The target was an AbrB family transcriptional regulator from Peptococcaceae.

Target sequence: MKATGVVRRIDDLGRVVIPKEIRRTLRINNADPLEVFVDGKGKVILKKYEPIQDLSKYAKEYAASLFESLGRKTFICDEENIIAAAGIPAKQSMNKDISDDIKSLIKRDEPTLERDKIVIEGGERFPYILVTPVKLNEHSVGAIIMIADEEMGGLEINLTKTAANFLAKQLH

Starting nanobody, numbered sequentially along the chain: EVQLVESGGGLVQAGGSLRLFCAASGFTVSDYNMAWLRQAPGKRREWVALIYSDGITYYADSVKDRFTISRDNAKNTVSLQMNSLKPEDTAIYFCARDGGFRYDLWGQGTQVTVSS

Predicted complex (target, then binder):
Amino acid sequence: MKATGVVRRIDDLGRVVIPKEIRRTLRINNADPLEVFVDGKGKVILKKYEPIQDLSKYAKEYAASLFESLGRKTFICDEENIIAAAGIPAKQSMNKDISDDIKSLIKRDEPTLERDKIVIEGGERFPYILVTPVKLNEHSVGAIIMIADEEMGGLEINLTKTAANFLAKQLH
Amino acid sequence: EVQLVESGGGLVQAGGSLRLFCAASGFTVSDYNMAWLRQAPGKRREWVALIYSDGITYYADSVKDRFTISRDNAKNTVSLQMNSLKPEDTAIYFCARDGGFRYDLWGQGTQVTVSS
Repeated sequence: MKATGVVRRIDDLGRVVIPKEIRRTLRINNADPLEVFVDGKGKVILKKYEPIQDLSKYAKEYAASLFESLGRKTFICDEENIIAAAGIPAKQSMNKDISDDIKSLIKRDEPTLERDKIVIEGGERFPYILVTPVKLNEHSVGAIIMIADEEMGGLEINLTKTAANFLAKQLH
Repeated sequence: EVQLVESGGGLVQAGGSLRLFCAASGFTVSDYNMAWLRQAPGKRREWVALIYSDGITYYADSVKDRFTISRDNAKNTVSLQMNSLKPEDTAIYFCARDGGFRYDLWGQGTQVTVSS
């Protein structure tokens, strides 16, 4: 967690101003929905609300197309959960929490080829994975993840980058 | 104890048809996703078709509209109907049980050879 040095007062209606510099850095526009979280340590956390139904609708079609094109079992996730899968049973994958490894990889600028990683929290390690972030404006909103028993290469990277770009465009 | 045995491979002319069978023992095929994969000489094994436990099917783009995966629960078998065969379909075809994230049981394979 990064300190900004900014202090704001809450008013009698519960309002607090988010400074313009923070809104610009996080790409929060006027009227953008924010989700409010509380933690057990007395923090209030505001996160940009990402409508999971809209992403999930398109994600299922893209995961199926990638699986049919490349033969690689494919997940698509938002920042927290698996929201689509192809070649993988829904009961074993859908709405499962993504691992901390995946949460870190989603934030990368480019696709990453990784080995011996966990995709679903508490799940098994996979010999080879590809994680291709889905970027909306400079922020990751999710990722396309492929798993394999062999190393993946340029074809998987290029097709998942293309699919990630189209997915991001559908969120507008 | 648990095993998969493929059959029905052979030599066929281009444009012809062939039906492969996969007999399962030690488990019920309808409880699992079941798949066909193939390996051509000098190439890596590639996925061909998948049937989910609920009956939904997927096909690799290279075989879509030519191949049909199906399941016979009474005989505990999975089959692959291959139509409009091409020389590039020449491969050893494997039946596999899909444990969800990986294939956890494999047959020995059956050779399919498509002549020009």

All structures and changes in binding were predicted computationally, not measured.

## Step 1: Positions 33, 50 and 100

The substitutions were asparagine 33 to leucine (CDR1), leucine 50 to alanine (CDR2) and glycine 100 to glutamine (CDR3). Asn33 had grazed target Pro89, Leu50 lay against target Phe67 and Gly87, and Gly100 made a backbone hydrogen bond to target Lys73. Against the starting baseline, predicted binding was far weaker. No reliable pose emerged, and no single substitution could be blamed.

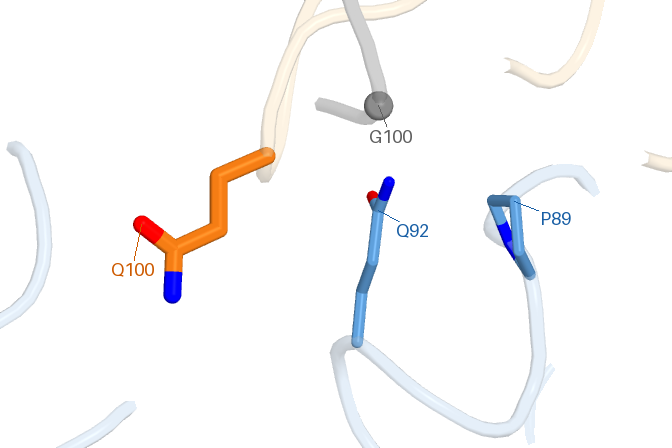
Glycine 100 to glutamine near target Pro89 and Gln92, with the old residue gray, the new orange and the target blue. These views use one predicted model apiece and draw its polar contacts as dashes; only those that persist from model to model count as bonds in the text.

## Step 2: Position 103

Tyrosine 103 to tryptophan enlarged a CDR3 ring that rested on target Lys73. Frankly, the prediction looked like a large setback. The complex could not be placed confidently; perhaps the indole was too bulky beside that lysine.

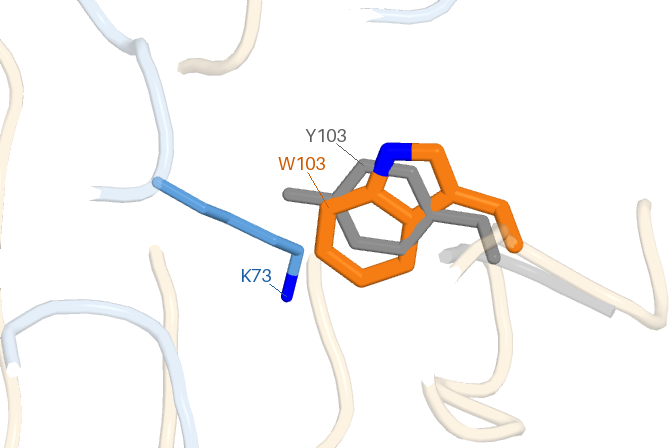
Tyrosine 103 to tryptophan, overlaid on the baseline pose beside target Lys73.

## Step 3: Position 98

Aspartate 98 to asparagine altered CDR3's salt-bridge partner for target Lys73. Of the two designs, the better predicted binder was the baseline, by far. The variant had no dependable pose. Since asparagine keeps roughly the shape of aspartate, the charge was probably what mattered.

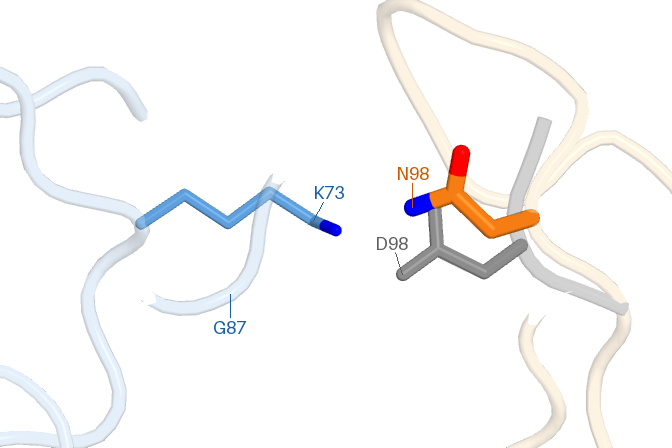
Aspartate 98 to asparagine, overlaid on the baseline pose near target Lys73 and Gly87.

## Step 4: Positions 98, 99 and 103

Aspartate 98 to tyrosine, glycine 99 to glutamine and tyrosine 103 to aspartate came together. Asp98 and Tyr103 had both engaged target Lys73, while Gly99 brushed target Gln92. Predicted affinity went down sharply. The pose was uncertain, though replacing two partners of that lysine was a plausible cause.

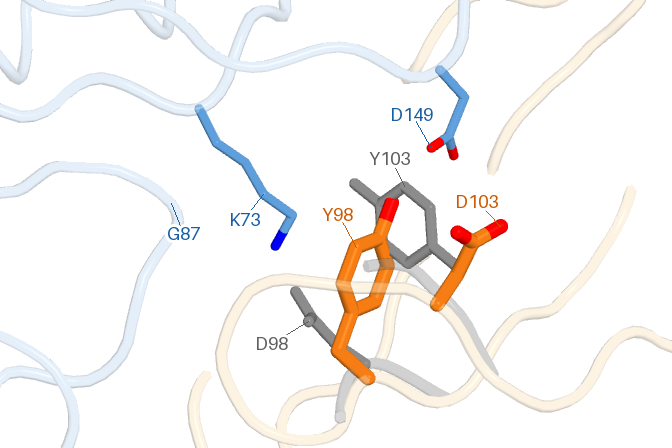
Aspartate 98 to tyrosine and tyrosine 103 to aspartate, overlaid on the baseline pose near target Lys73, Gly87 and Asp149.

## Step 5: Position 101

Phenylalanine 101 to methionine replaced a CDR3 ring nestled among target Phe75, Ile88, Gln92, Ile120, Glu124, Phe126 and Ile147. Relative to the baseline, modelled binding was much weaker. No convincing pose remained. Methionine is hydrophobic too, so this largely apolar pocket seemed to need the breadth and rigidity of a ring.

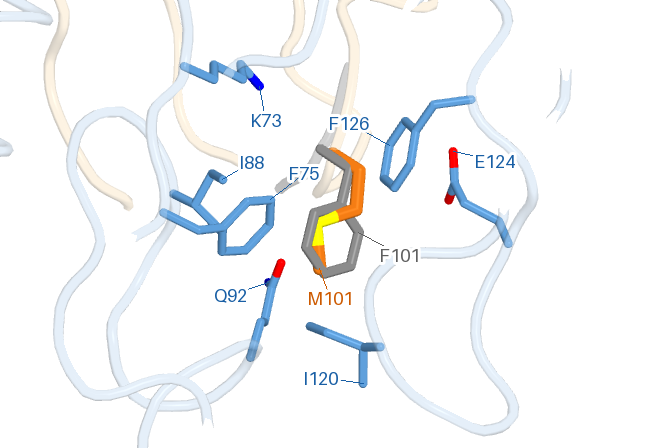
Phenylalanine 101 to methionine among target residues including Phe75, Ile88, Ile120 and Phe126.

## Step 6: Positions 52, 59 and 98

In CDR2, tyrosine 52 to phenylalanine and tyrosine 59 to asparagine accompanied CDR3's aspartate 98 to threonine. Tyr52 had hydrogen-bonded to the backbone of target Gly87 and Ile88, Tyr59 skimmed target Glu68, and Asp98 paired with target Lys73. In the model, this looked like a long stride backward. Its contacts were unresolved, but step 3 suggested that losing the Asp98 charge could have sufficed.

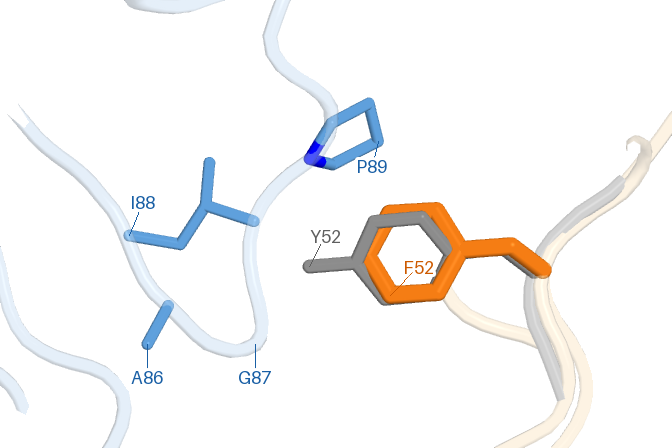
Tyrosine 52 to phenylalanine, overlaid on the baseline pose beside target Ala86 through Pro89.

## Step 7: Position 50

Leucine 50 to glutamate changed the side chain lying against target Phe67 and Gly87. Between baseline and variant, the better computed binder was the baseline. There was no trustworthy pose, but burying a carboxylate against an aromatic ring would likely cost hydration with little in return.

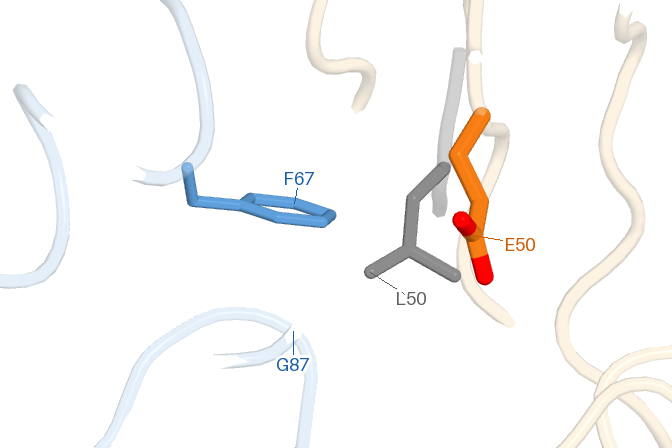
Leucine 50 to glutamate beside target Phe67 and Gly87.

## Step 8: Positions 52, 58 and 100

This step combined tyrosine 52 to leucine, tyrosine 58 to lysine and glycine 100 to histidine. Tyr52 had bonded to target Gly87 and Ile88, Gly100 to target Lys73, and CDR2's Tyr58 leaned on target Phe67 and Glu68. Expected affinity fell steeply. With no settled pose, the three effects could not be separated.

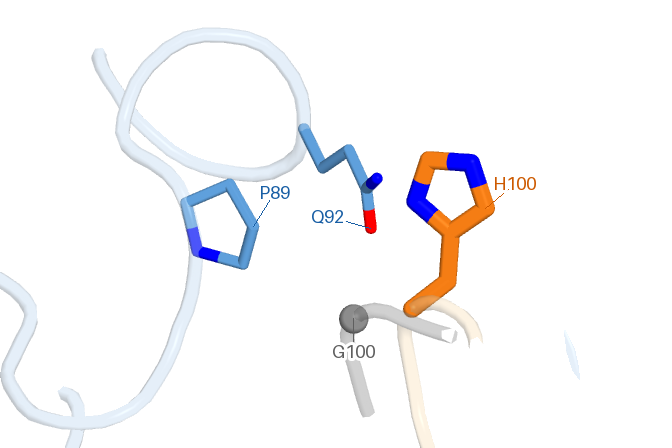
Glycine 100 to histidine, overlaid on the baseline pose near target Pro89 and Gln92.

## Step 9: Positions 33, 58 and 101

Next came asparagine 33 to methionine, tyrosine 58 to tryptophan and phenylalanine 101 to asparagine. The old residues had, respectively, grazed target Pro89, covered target Phe67 and Glu68, and filled the pocket around target Phe75. Compared with the baseline, predicted binding was far weaker. The pose was unreliable; given step 5, losing Phe101 was the leading suspect.

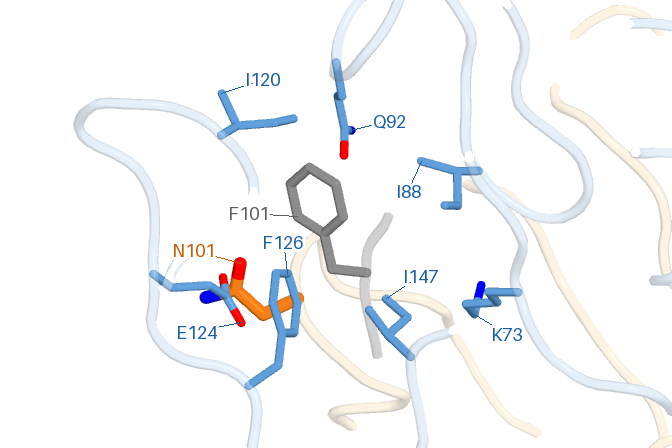
Phenylalanine 101 to asparagine, overlaid on the baseline pose near target Ile88, Ile120, Phe126 and Ile147.

## Step 10: Position 99

Glycine 99 to glutamine was now tried alone, at a position that had scarcely reached target Gln92. Honestly, the prediction looked like a large improvement, and this became the baseline. Gln99 made a backbone hydrogen bond to target Gln92. Replacing a flexible glycine may have steadied the loop, a benefit presumably masked by the other substitutions in step 4.

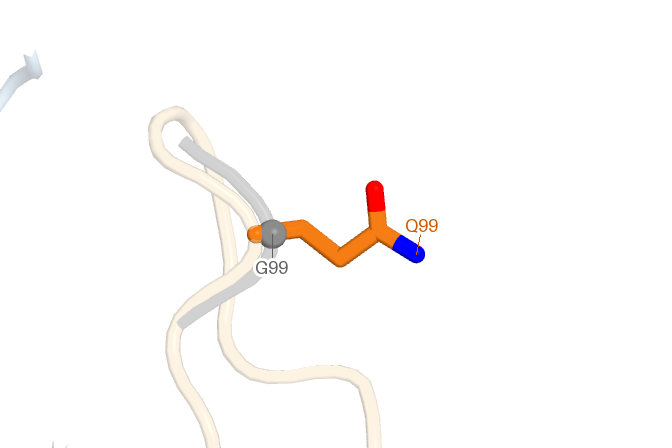
Glycine 99 to glutamine, with no target residue near enough to be drawn.

## Step 11: Positions 52, 99 and 100

The substitutions were tyrosine 52 to tryptophan, glutamine 99 to asparagine and glycine 100 to aspartate. All three old residues had made hydrogen bonds: Tyr52 to target Gly87 and Ile88, Gln99 to target Gln92, and Gly100 to target Lys73. Of the two designs, the better predicted binder was the variant, which became the baseline.

Trp52 lay against target Ile88 and Pro89, and Asp100 kept the backbone bond while meeting target Pro89 and Gln92. Asn99 had no steady contact. Elsewhere, binder Arg102 reached target Pro127 and Asp149, Asp61 lost its hydrogen bond to target Ser69, and Phe101 left target Ile120. Added packing around target Pro89 may have outweighed the losses, though no substitution could be credited alone.

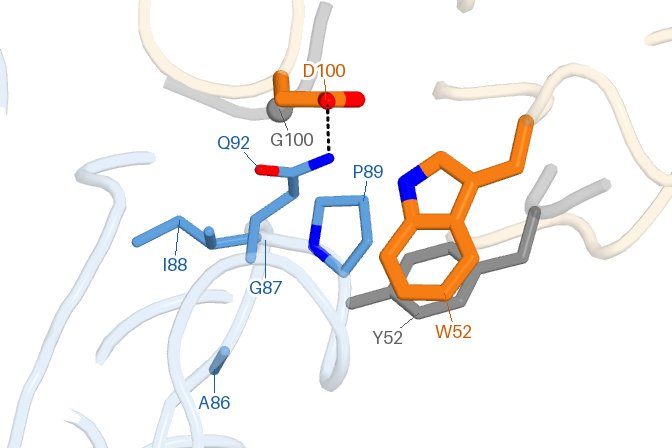
Glycine 100 to aspartate and tyrosine 52 to tryptophan near target Gly87, Ile88, Pro89 and Gln92.

## Step 12: Positions 33, 98 and 100

Asparagine 33 to serine joined aspartate 98 to glutamate and aspartate 100 to asparagine. Asn33 had brushed target Pro89, Asp98 paired with target Lys73, and Asp100 touched target Lys73, Pro89 and Gln92. Predicted affinity dropped a long way. No pose was secure. Glutamate's extra length might have spoiled the salt bridge, but that change was not isolated.

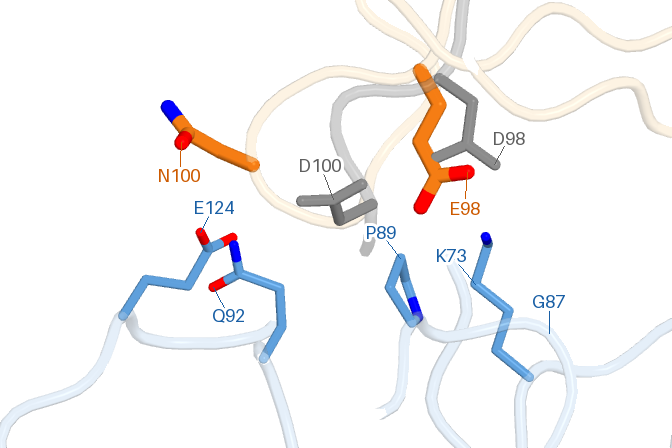
Aspartate 100 to asparagine and aspartate 98 to glutamate, overlaid on the baseline pose near target Lys73, Pro89 and Gln92.

## Step 13: Position 52

Tryptophan 52 to leucine shrank the side chain resting on target Ile88 and Pro89. As modelled, it looked like an improvement, and it was carried forward. Leu52 sat against target Gly87 and Pro89. Binder Asn33, Trp47 and Leu50 gained packing on target Pro89, Glu68 and Gly87, respectively, while Phe101 lost target Gln92 and Arg102 lost target Asp149. The smaller residue probably let its neighbours settle closer. Leucine had also featured in step 8, where its companions or the earlier background may have caused the loss.

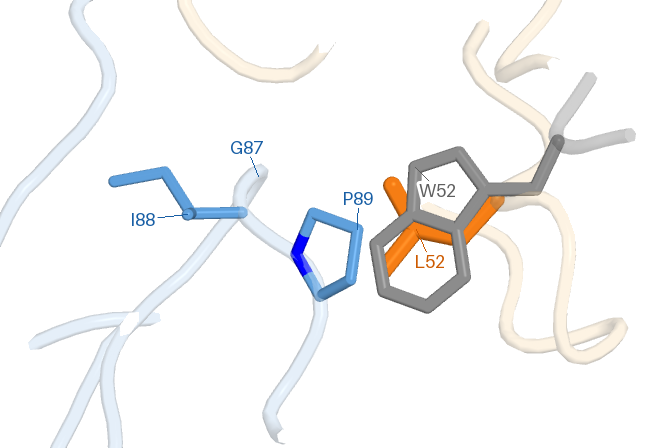
Tryptophan 52 to leucine beside target Gly87, Ile88 and Pro89.

## Step 14: Position 100

Aspartate 100 to glycine reverted a residue that touched target Pro89 and Gln92 and bonded to target Lys73. Neither design was clearly the better predicted binder, so Asp100 stayed. Gly100 kept the backbone bond but lost the packing, while Asn99 gained a backbone hydrogen bond to target Gln92, perhaps compensating.

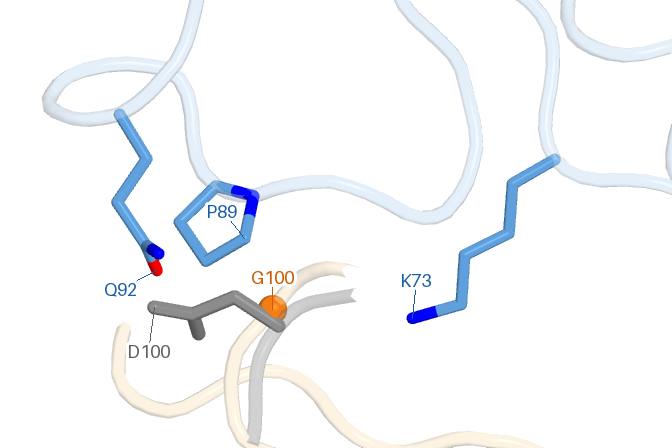
Aspartate 100 to glycine near target Lys73, Pro89 and Gln92.

## Step 15: Position 58

Tyrosine 58 to methionine replaced a ring that by now spanned target Ala64, Phe67, Glu68, Ala86 and Gly87. Computed affinity went down markedly, and the baseline stood. Met58 reached only target Ala64 and Phe67, and binder Tyr59 lost its backbone hydrogen bond to target Glu68. A slender chain apparently could not cover the same surface.

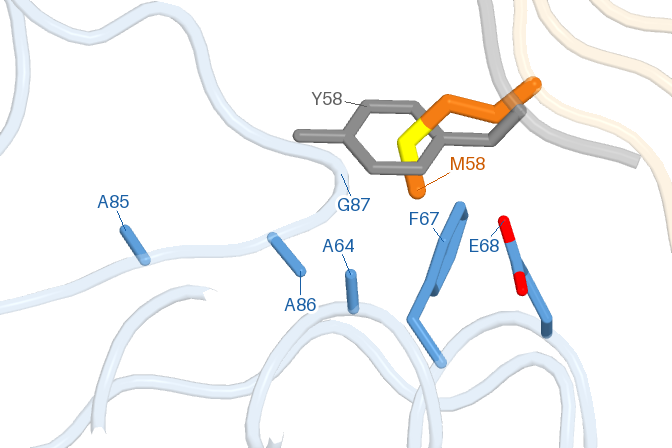
Tyrosine 58 to methionine near target Ala64, Phe67, Glu68, Ala86 and Gly87.

## The resulting design and the target's preferences

The best design came from step 13. It carried tyrosine 52 to leucine, glycine 99 to asparagine and glycine 100 to aspartate, had a confidently modelled interface, and was predicted to bind far better than the start.

Final sequence: EVQLVESGGGLVQAGGSLRLFCAASGFTVSDYNMAWLRQAPGKRREWVALILSDGITYYADSVKDRFTISRDNAKNTVSLQMNSLKPEDTAIYFCARDNDFRYDLWGQGTQVTVSS

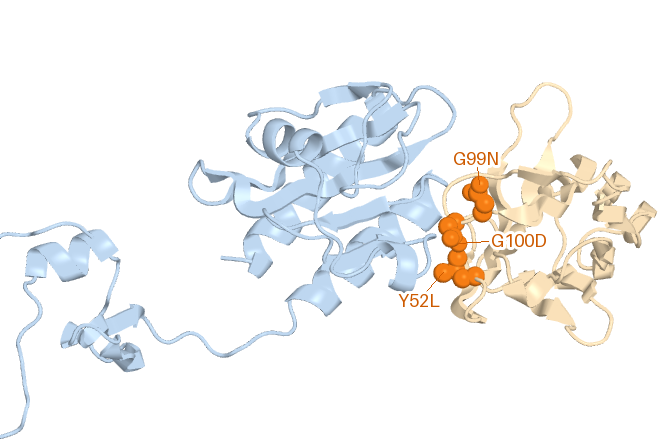
The final complex, with the target pale blue, the binder pale orange and the side chains that differ from the start as orange spheres.

The predictions favored a binder anchored by Phe101 in the apolar pocket, Tyr58 across target Phe67 and its surroundings, and the negative Asp98, with Tyr103 alongside, at target Lys73. They preferred hydrophobic leucines at 50 and 52, near target Gly87. Position 99 seemed to benefit from an amide residue in place of glycine, although only glutamine was tested alone, and position 100 accepted aspartate or glycine. Binder Trp47's packing and the salt bridges from binder Arg44, Lys64 and Arg102 to target Glu150, Glu68 and Glu124, respectively, also belonged to the interface but were never probed.

The predictions argued against neutralizing Asp98, putting an acid at 50, enlarging Tyr103 to tryptophan, or trading the ring at 58 or 101 for methionine.